The target is a putative metal-dependent protease of the PAD1/JAB1 superfamily, from Cyanophyceae.

Target sequence: MQYLYTLDQDSIRELDDILSTDLVAKIYAQAHSSYPDECCGLLLKQGIRPCTNILNDLHKADPLTYPRNAAEGFVFSSEDALFLSKNINSDNPVKIIYHSHPDVGAYFSDEDKQNALFDGEPIYPVDHLVIDVQSSGVVCSKLFRFINGDYKLIAILPGNNDK

Starting minibinder: QKKIYISRKEMKKILKLLKKLYKKFKGKLSKKARQKYRAVIRILEIFANRPDDVISPKDFKEVMEMLQAMVKILKEILEQ

Every structure described here, and every gain, loss or tie, is computed rather than measured.

## Trial 1

In the starting design, I46 on helix 2 rests against target S78, and E62 on helix 3 forms a salt bridge with target K86. What does I46V/E62L do?

Prediction: The variant is expected to be a weaker binder, so the start remains the working design. V46 only grazes S78, and L62 meets target L82 instead of K86. The shorter side chain, the lost charge pair or both may be responsible.

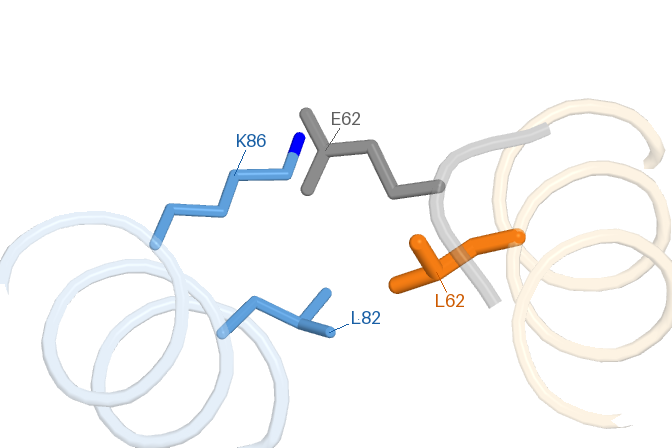
E62L near target L82 and K86, with the old side chain gray, the new one orange and target residues blue. Throughout, dashed lines are the polar contacts of just the one model drawn; a bond that most other predictions lack is treated as absent in the text.

## Trial 2

On helix 2, R38 forms a salt bridge with target E121 and a hydrogen bond to the P122 backbone. Both it and binder I41 touch target F118. How does R38L/I41P fare?

Prediction: Predicted affinity falls sharply, and the pair is dropped. L38 touches target F118 and I123 but cannot make arginine's polar bonds. P41 loses contact, and proline may also distort the helix.

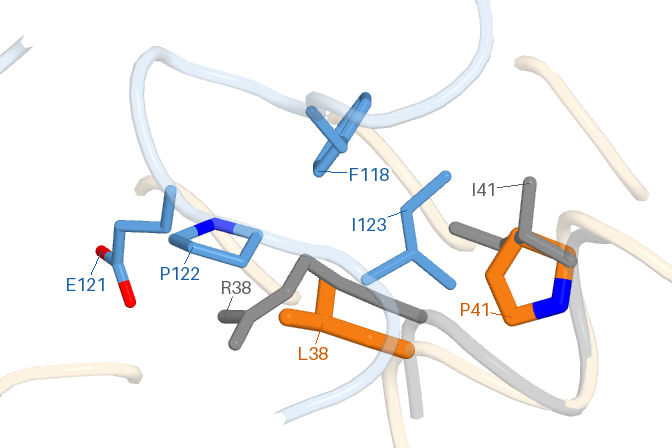
R38L/I41P with target F118, E121, P122 and I123.

## Trial 3

Also on helix 2, Q35 lies against target P125, while N49 touches target Y66 and hydrogen-bonds to it through the backbone. What follows from Q35T/N49S?

Prediction: The predicted effect is positive, and this becomes the working design. T35 keeps the P125 contact, S49 adds another hydrogen bond to Y66, and binder R50 now bonds to the target F76 backbone. The added bonds may explain the gain, though neither substitution is tried alone.

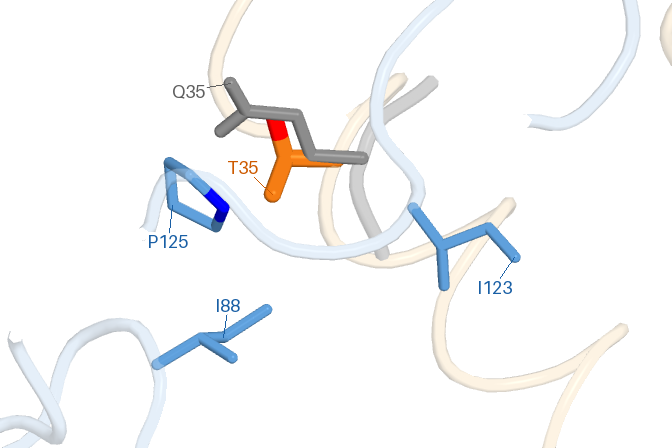
Q35T with target I88, I123 and P125.

## Trial 4

Y22 on helix 1 touches target F118 and hydrogen-bonds to E121, while D59 on helix 3 sits against target L82. What about Y22S/D59Q?

Prediction: By the model, this variant is far less likely to bind and is set aside. Q59 still reaches L82, but S22 loses its hold on the target. Removing the large ring beside F118 is a plausible cause.

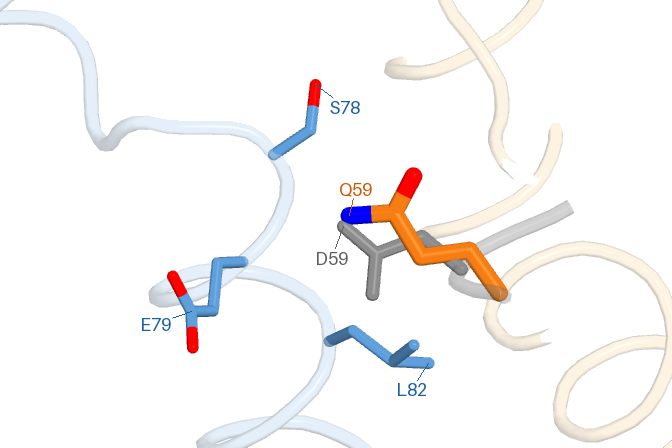
D59Q with target S78, E79 and L82.

## Trial 5

On helix 2, R42 hydrogen-bonds to the target N115 backbone and lies against I123 and Y124. Binder F47 touches target S78. How does R42Q/F47M compare?

Prediction: The pair is computed to be unfavorable and is not kept. Q42 retains I123 and trades the N115 bond for one to Y124. M47 only skims S78, and binder R50 loses its bond to target F76. Looser contact in this area may contribute.

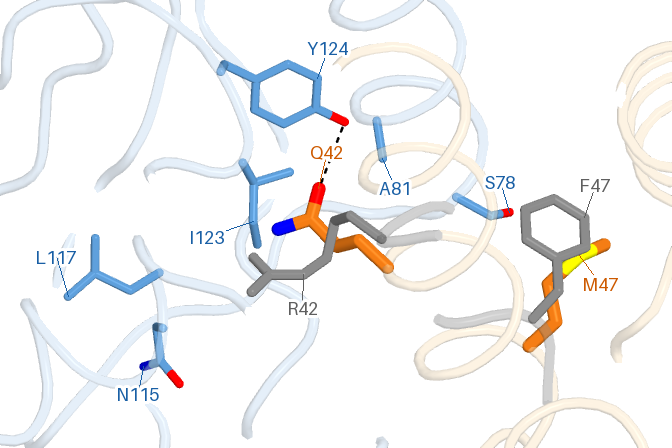
R42Q/F47M with target S78, A81, N115, L117, I123 and Y124.

## Trial 6

K19 on helix 1 leans on target F118, and K36 on helix 2 brushes target I88. What happens with K19F/K36I?

Prediction: Predicted affinity falls, so the working design stands. F19 still meets F118, and I36 brushes target N89. These contacts do not explain the decline, though losing two positive charges could matter against an acidic target.

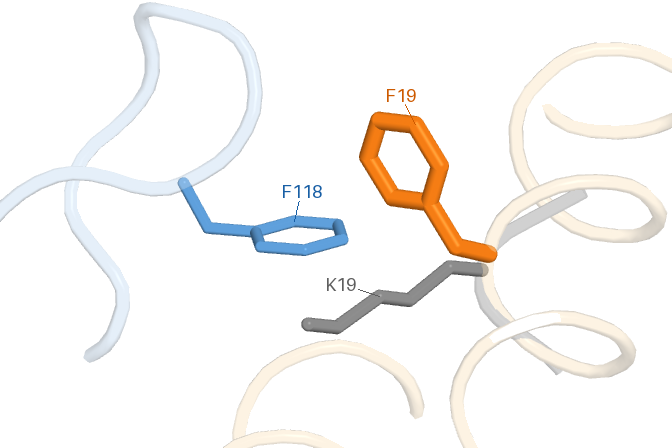
K19F beside target F118.

## Trial 7

Binder S49 hydrogen-bonds to target Y66, while binder E62 touches target L82 and pairs with K86. What does S49Y/E62R bring?

Prediction: A much weaker binder is expected, and both are discarded. Y49 loses the hydrogen bonds and scarcely reaches Y66, and R62 makes no lasting contact. Tyrosine may be too bulky here, and K86 probably repels arginine.

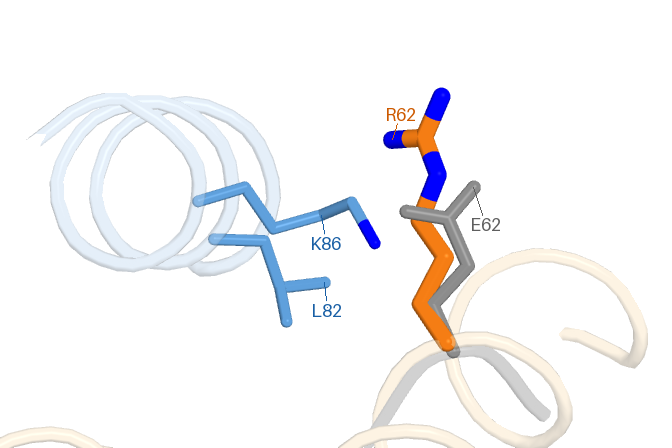
E62R with target L82 and K86.

## Trial 8

In the loop after helix 2, R50 hydrogen-bonds to target S78 and the F76 backbone, while binder V54 grazes S78. What is the effect of R50M/V54F?

Prediction: The change is computed to be favorable and joins the working design. M50 settles against target I54 and S78. F54 spreads over target D57, L58 and A61 and makes a backbone hydrogen bond to S78. Covering this largely nonpolar patch probably outweighs arginine's lost bonds, although the two contributions cannot be separated.

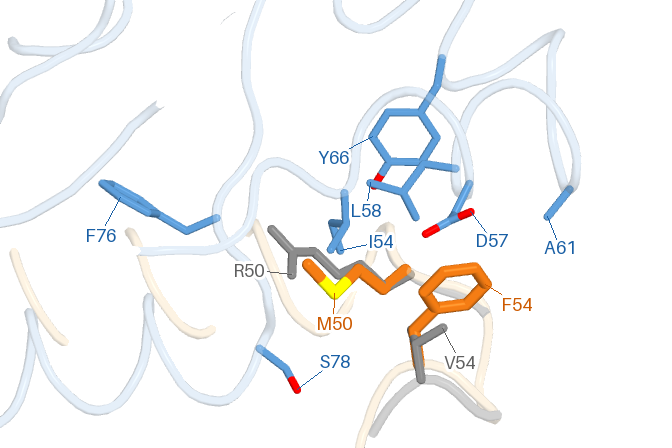
R50M/V54F with target I54, D57, L58, A61, Y66, F76 and S78.

## Trial 9

K23 on helix 1 touches target D119, and binder E62 still pairs with target K86. How does K23R/E62Y do?

Prediction: The predicted effect is negative, and neither carries forward. R23 gains target F118 and a salt bridge with D119. Y62 touches L82 and K86 but lacks the charge pair. Every replacement of E62 loses that bridge and accompanies a decline, suggesting it matters, though each comes with another substitution.

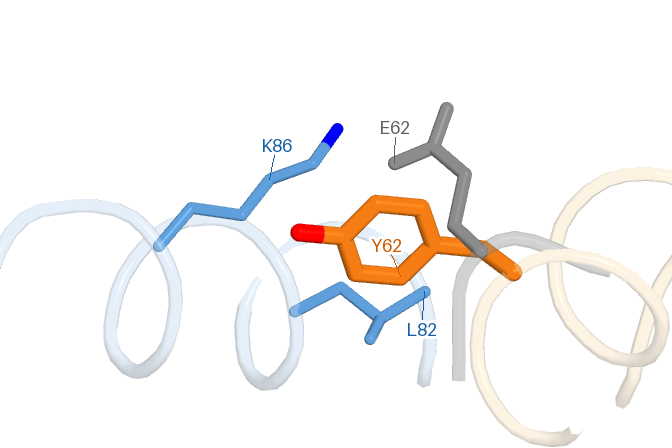
E62Y with target L82 and K86.

## Trial 10

Binder K36 brushes target I88, and M66 on helix 3 rests on target S85. Where does K36Q/M66L lead?

Prediction: Predicted affinity holds about level, so the working design stays. Q36 hydrogen-bonds to the S85 backbone, and L66 shifts to target K86. The new contacts appear to be worth about as much as the old.

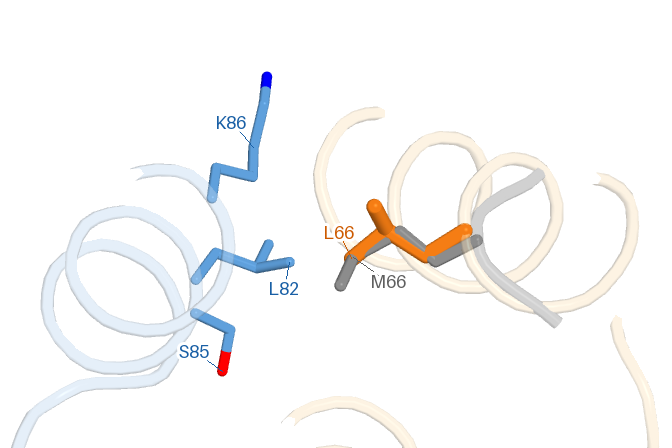
M66L with target L82, S85 and K86.

## Trial 11

On helix 3, V63 lightly touches target L82, and E76 has no regular partner on the target. What comes of V63L/E76R?

Prediction: The pair is computed to be neutral and is not adopted. L63 still only skims L82, and R76 makes no lasting contact. Both positions seem peripheral to the interface.

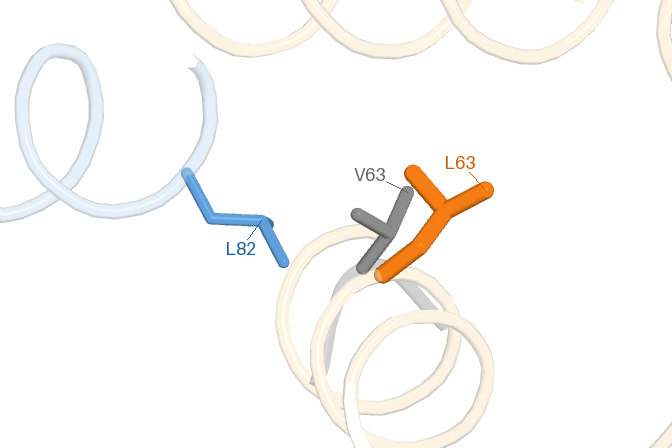
V63L beside target L82.

## Trial 12

Binder R38 lies along target F118, E121, P122 and I123, bonding to E121 and the P122 backbone. K72 on helix 3 has no target partner. What does R38K/K72D do?

Prediction: The variant is expected to bind about as well, leaving the working design in place. D72 stays clear of the target. K38 touches less surface but preserves the salt bridge and hydrogen bond, which are probably what this position needs.

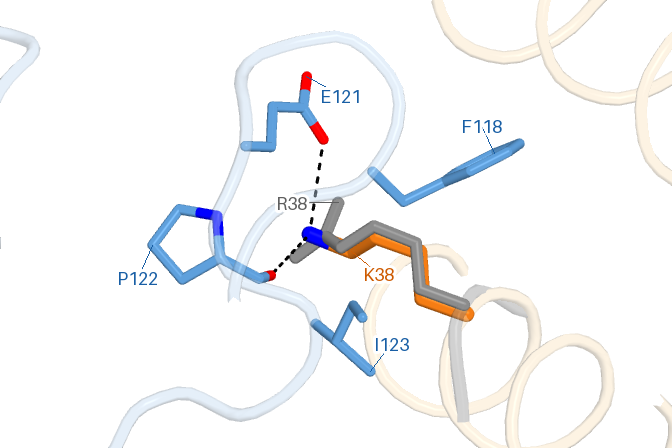
R38K with target F118, E121, P122 and I123.

## Trial 13

Binder K36 grazes target I88, while binder R42 bonds to target N115 and touches I123 and Y124. How does K36Q/R42K fare?

Prediction: The predicted effect is negligible, and the pair is left out. Q36 skims target S85 and N89. K42 keeps I123 and Y124 without the N115 bond, so that bond may be dispensable.

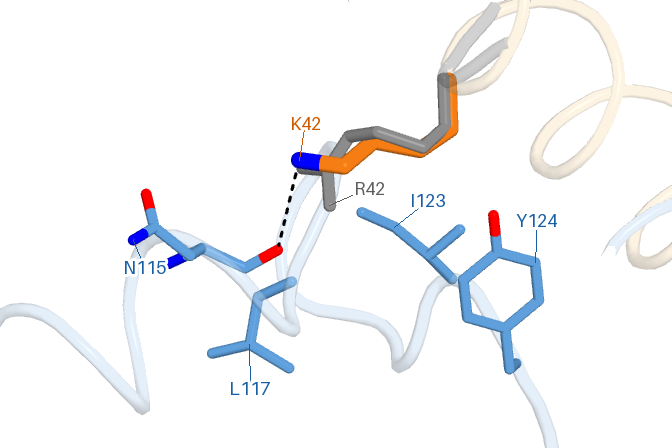
R42K with target N115, L117, I123 and Y124.

## Trial 14

K31 on helix 2 makes no regular target contact, while binder R38 bonds to target E121 and P122. What about K31A/R38K?

Prediction: By the model, binding is about equally likely, and the working design is retained. A31 also stays off the target. K38 again keeps both polar bonds, supporting the idea that either long, positive side chain serves.

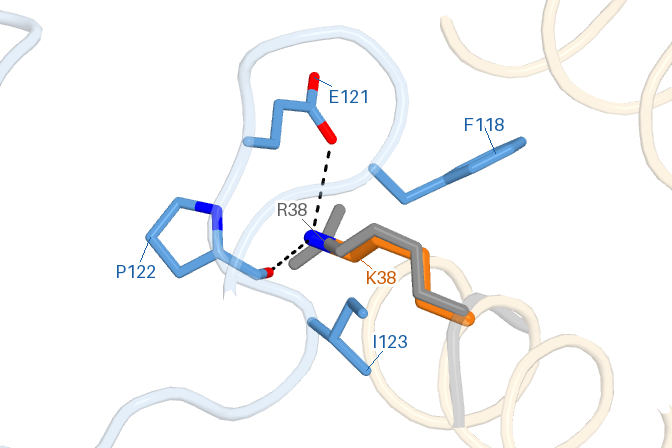
R38K alongside target F118, E121, P122 and I123.

## Trial 15

Binder Y22 touches target F118 and bonds to E121, while binder R42 engages target N115, I123 and Y124. What follows from Y22W/R42N?

Prediction: Predicted affinity is roughly unchanged, so neither is kept. W22 retains F118 and hydrogen-bonds to target D119, while N42 touches I123 and bonds to Y124. Another aromatic ring seems acceptable at 22, and charge may be optional at 42, unless opposing effects cancel.

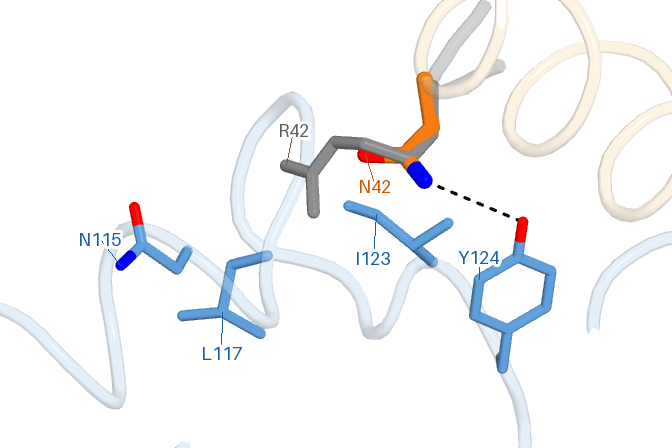
R42N with target N115, L117, I123 and Y124.

## The resulting design

The best design carries Q35T/N49S/R50M/V54F and is expected to be a much stronger binder than the start.

Final sequence: QKKIYISRKEMKKILKLLKKLYKKFKGKLSKKARTKYRAVIRILEIFASMPDDFISPKDFKEVMEMLQAMVKILKEILEQ

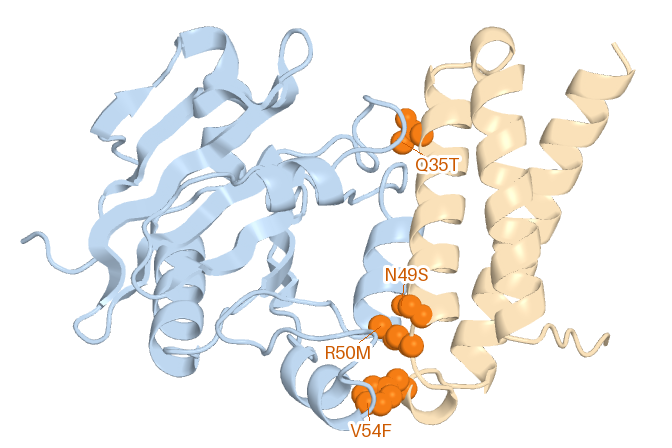
The whole final complex, with the target pale blue, the binder pale orange and the side chains that differ from the start as orange spheres.

## What does this target want from a binder?

Because substitutions come in pairs, individual preferences are inferences. Along the target loop from F118 to P125, the predictions favor an aromatic residue at binder position 22, arginine or lysine at 38 to pair with E121, and retaining I41 against F118. Position 35 accepts threonine, and 42 tolerates lysine or asparagine in place of arginine.

Near target Y66, they favor a small hydrogen-bonding residue at binder position 49. Methionine at 50 and phenylalanine at 54 together suit the patch around target I54, L58 and A61. Along the target helix from S78 to K86, they favor keeping binder F47 against S78 and E62 opposite K86.

The predictions argue against proline within helix 2, a small residue at 22, a bulky one at 49, and removing the charge at 38 or 62. Changes at binder positions 31, 63, 66, 72 and 76 bring no computed benefit.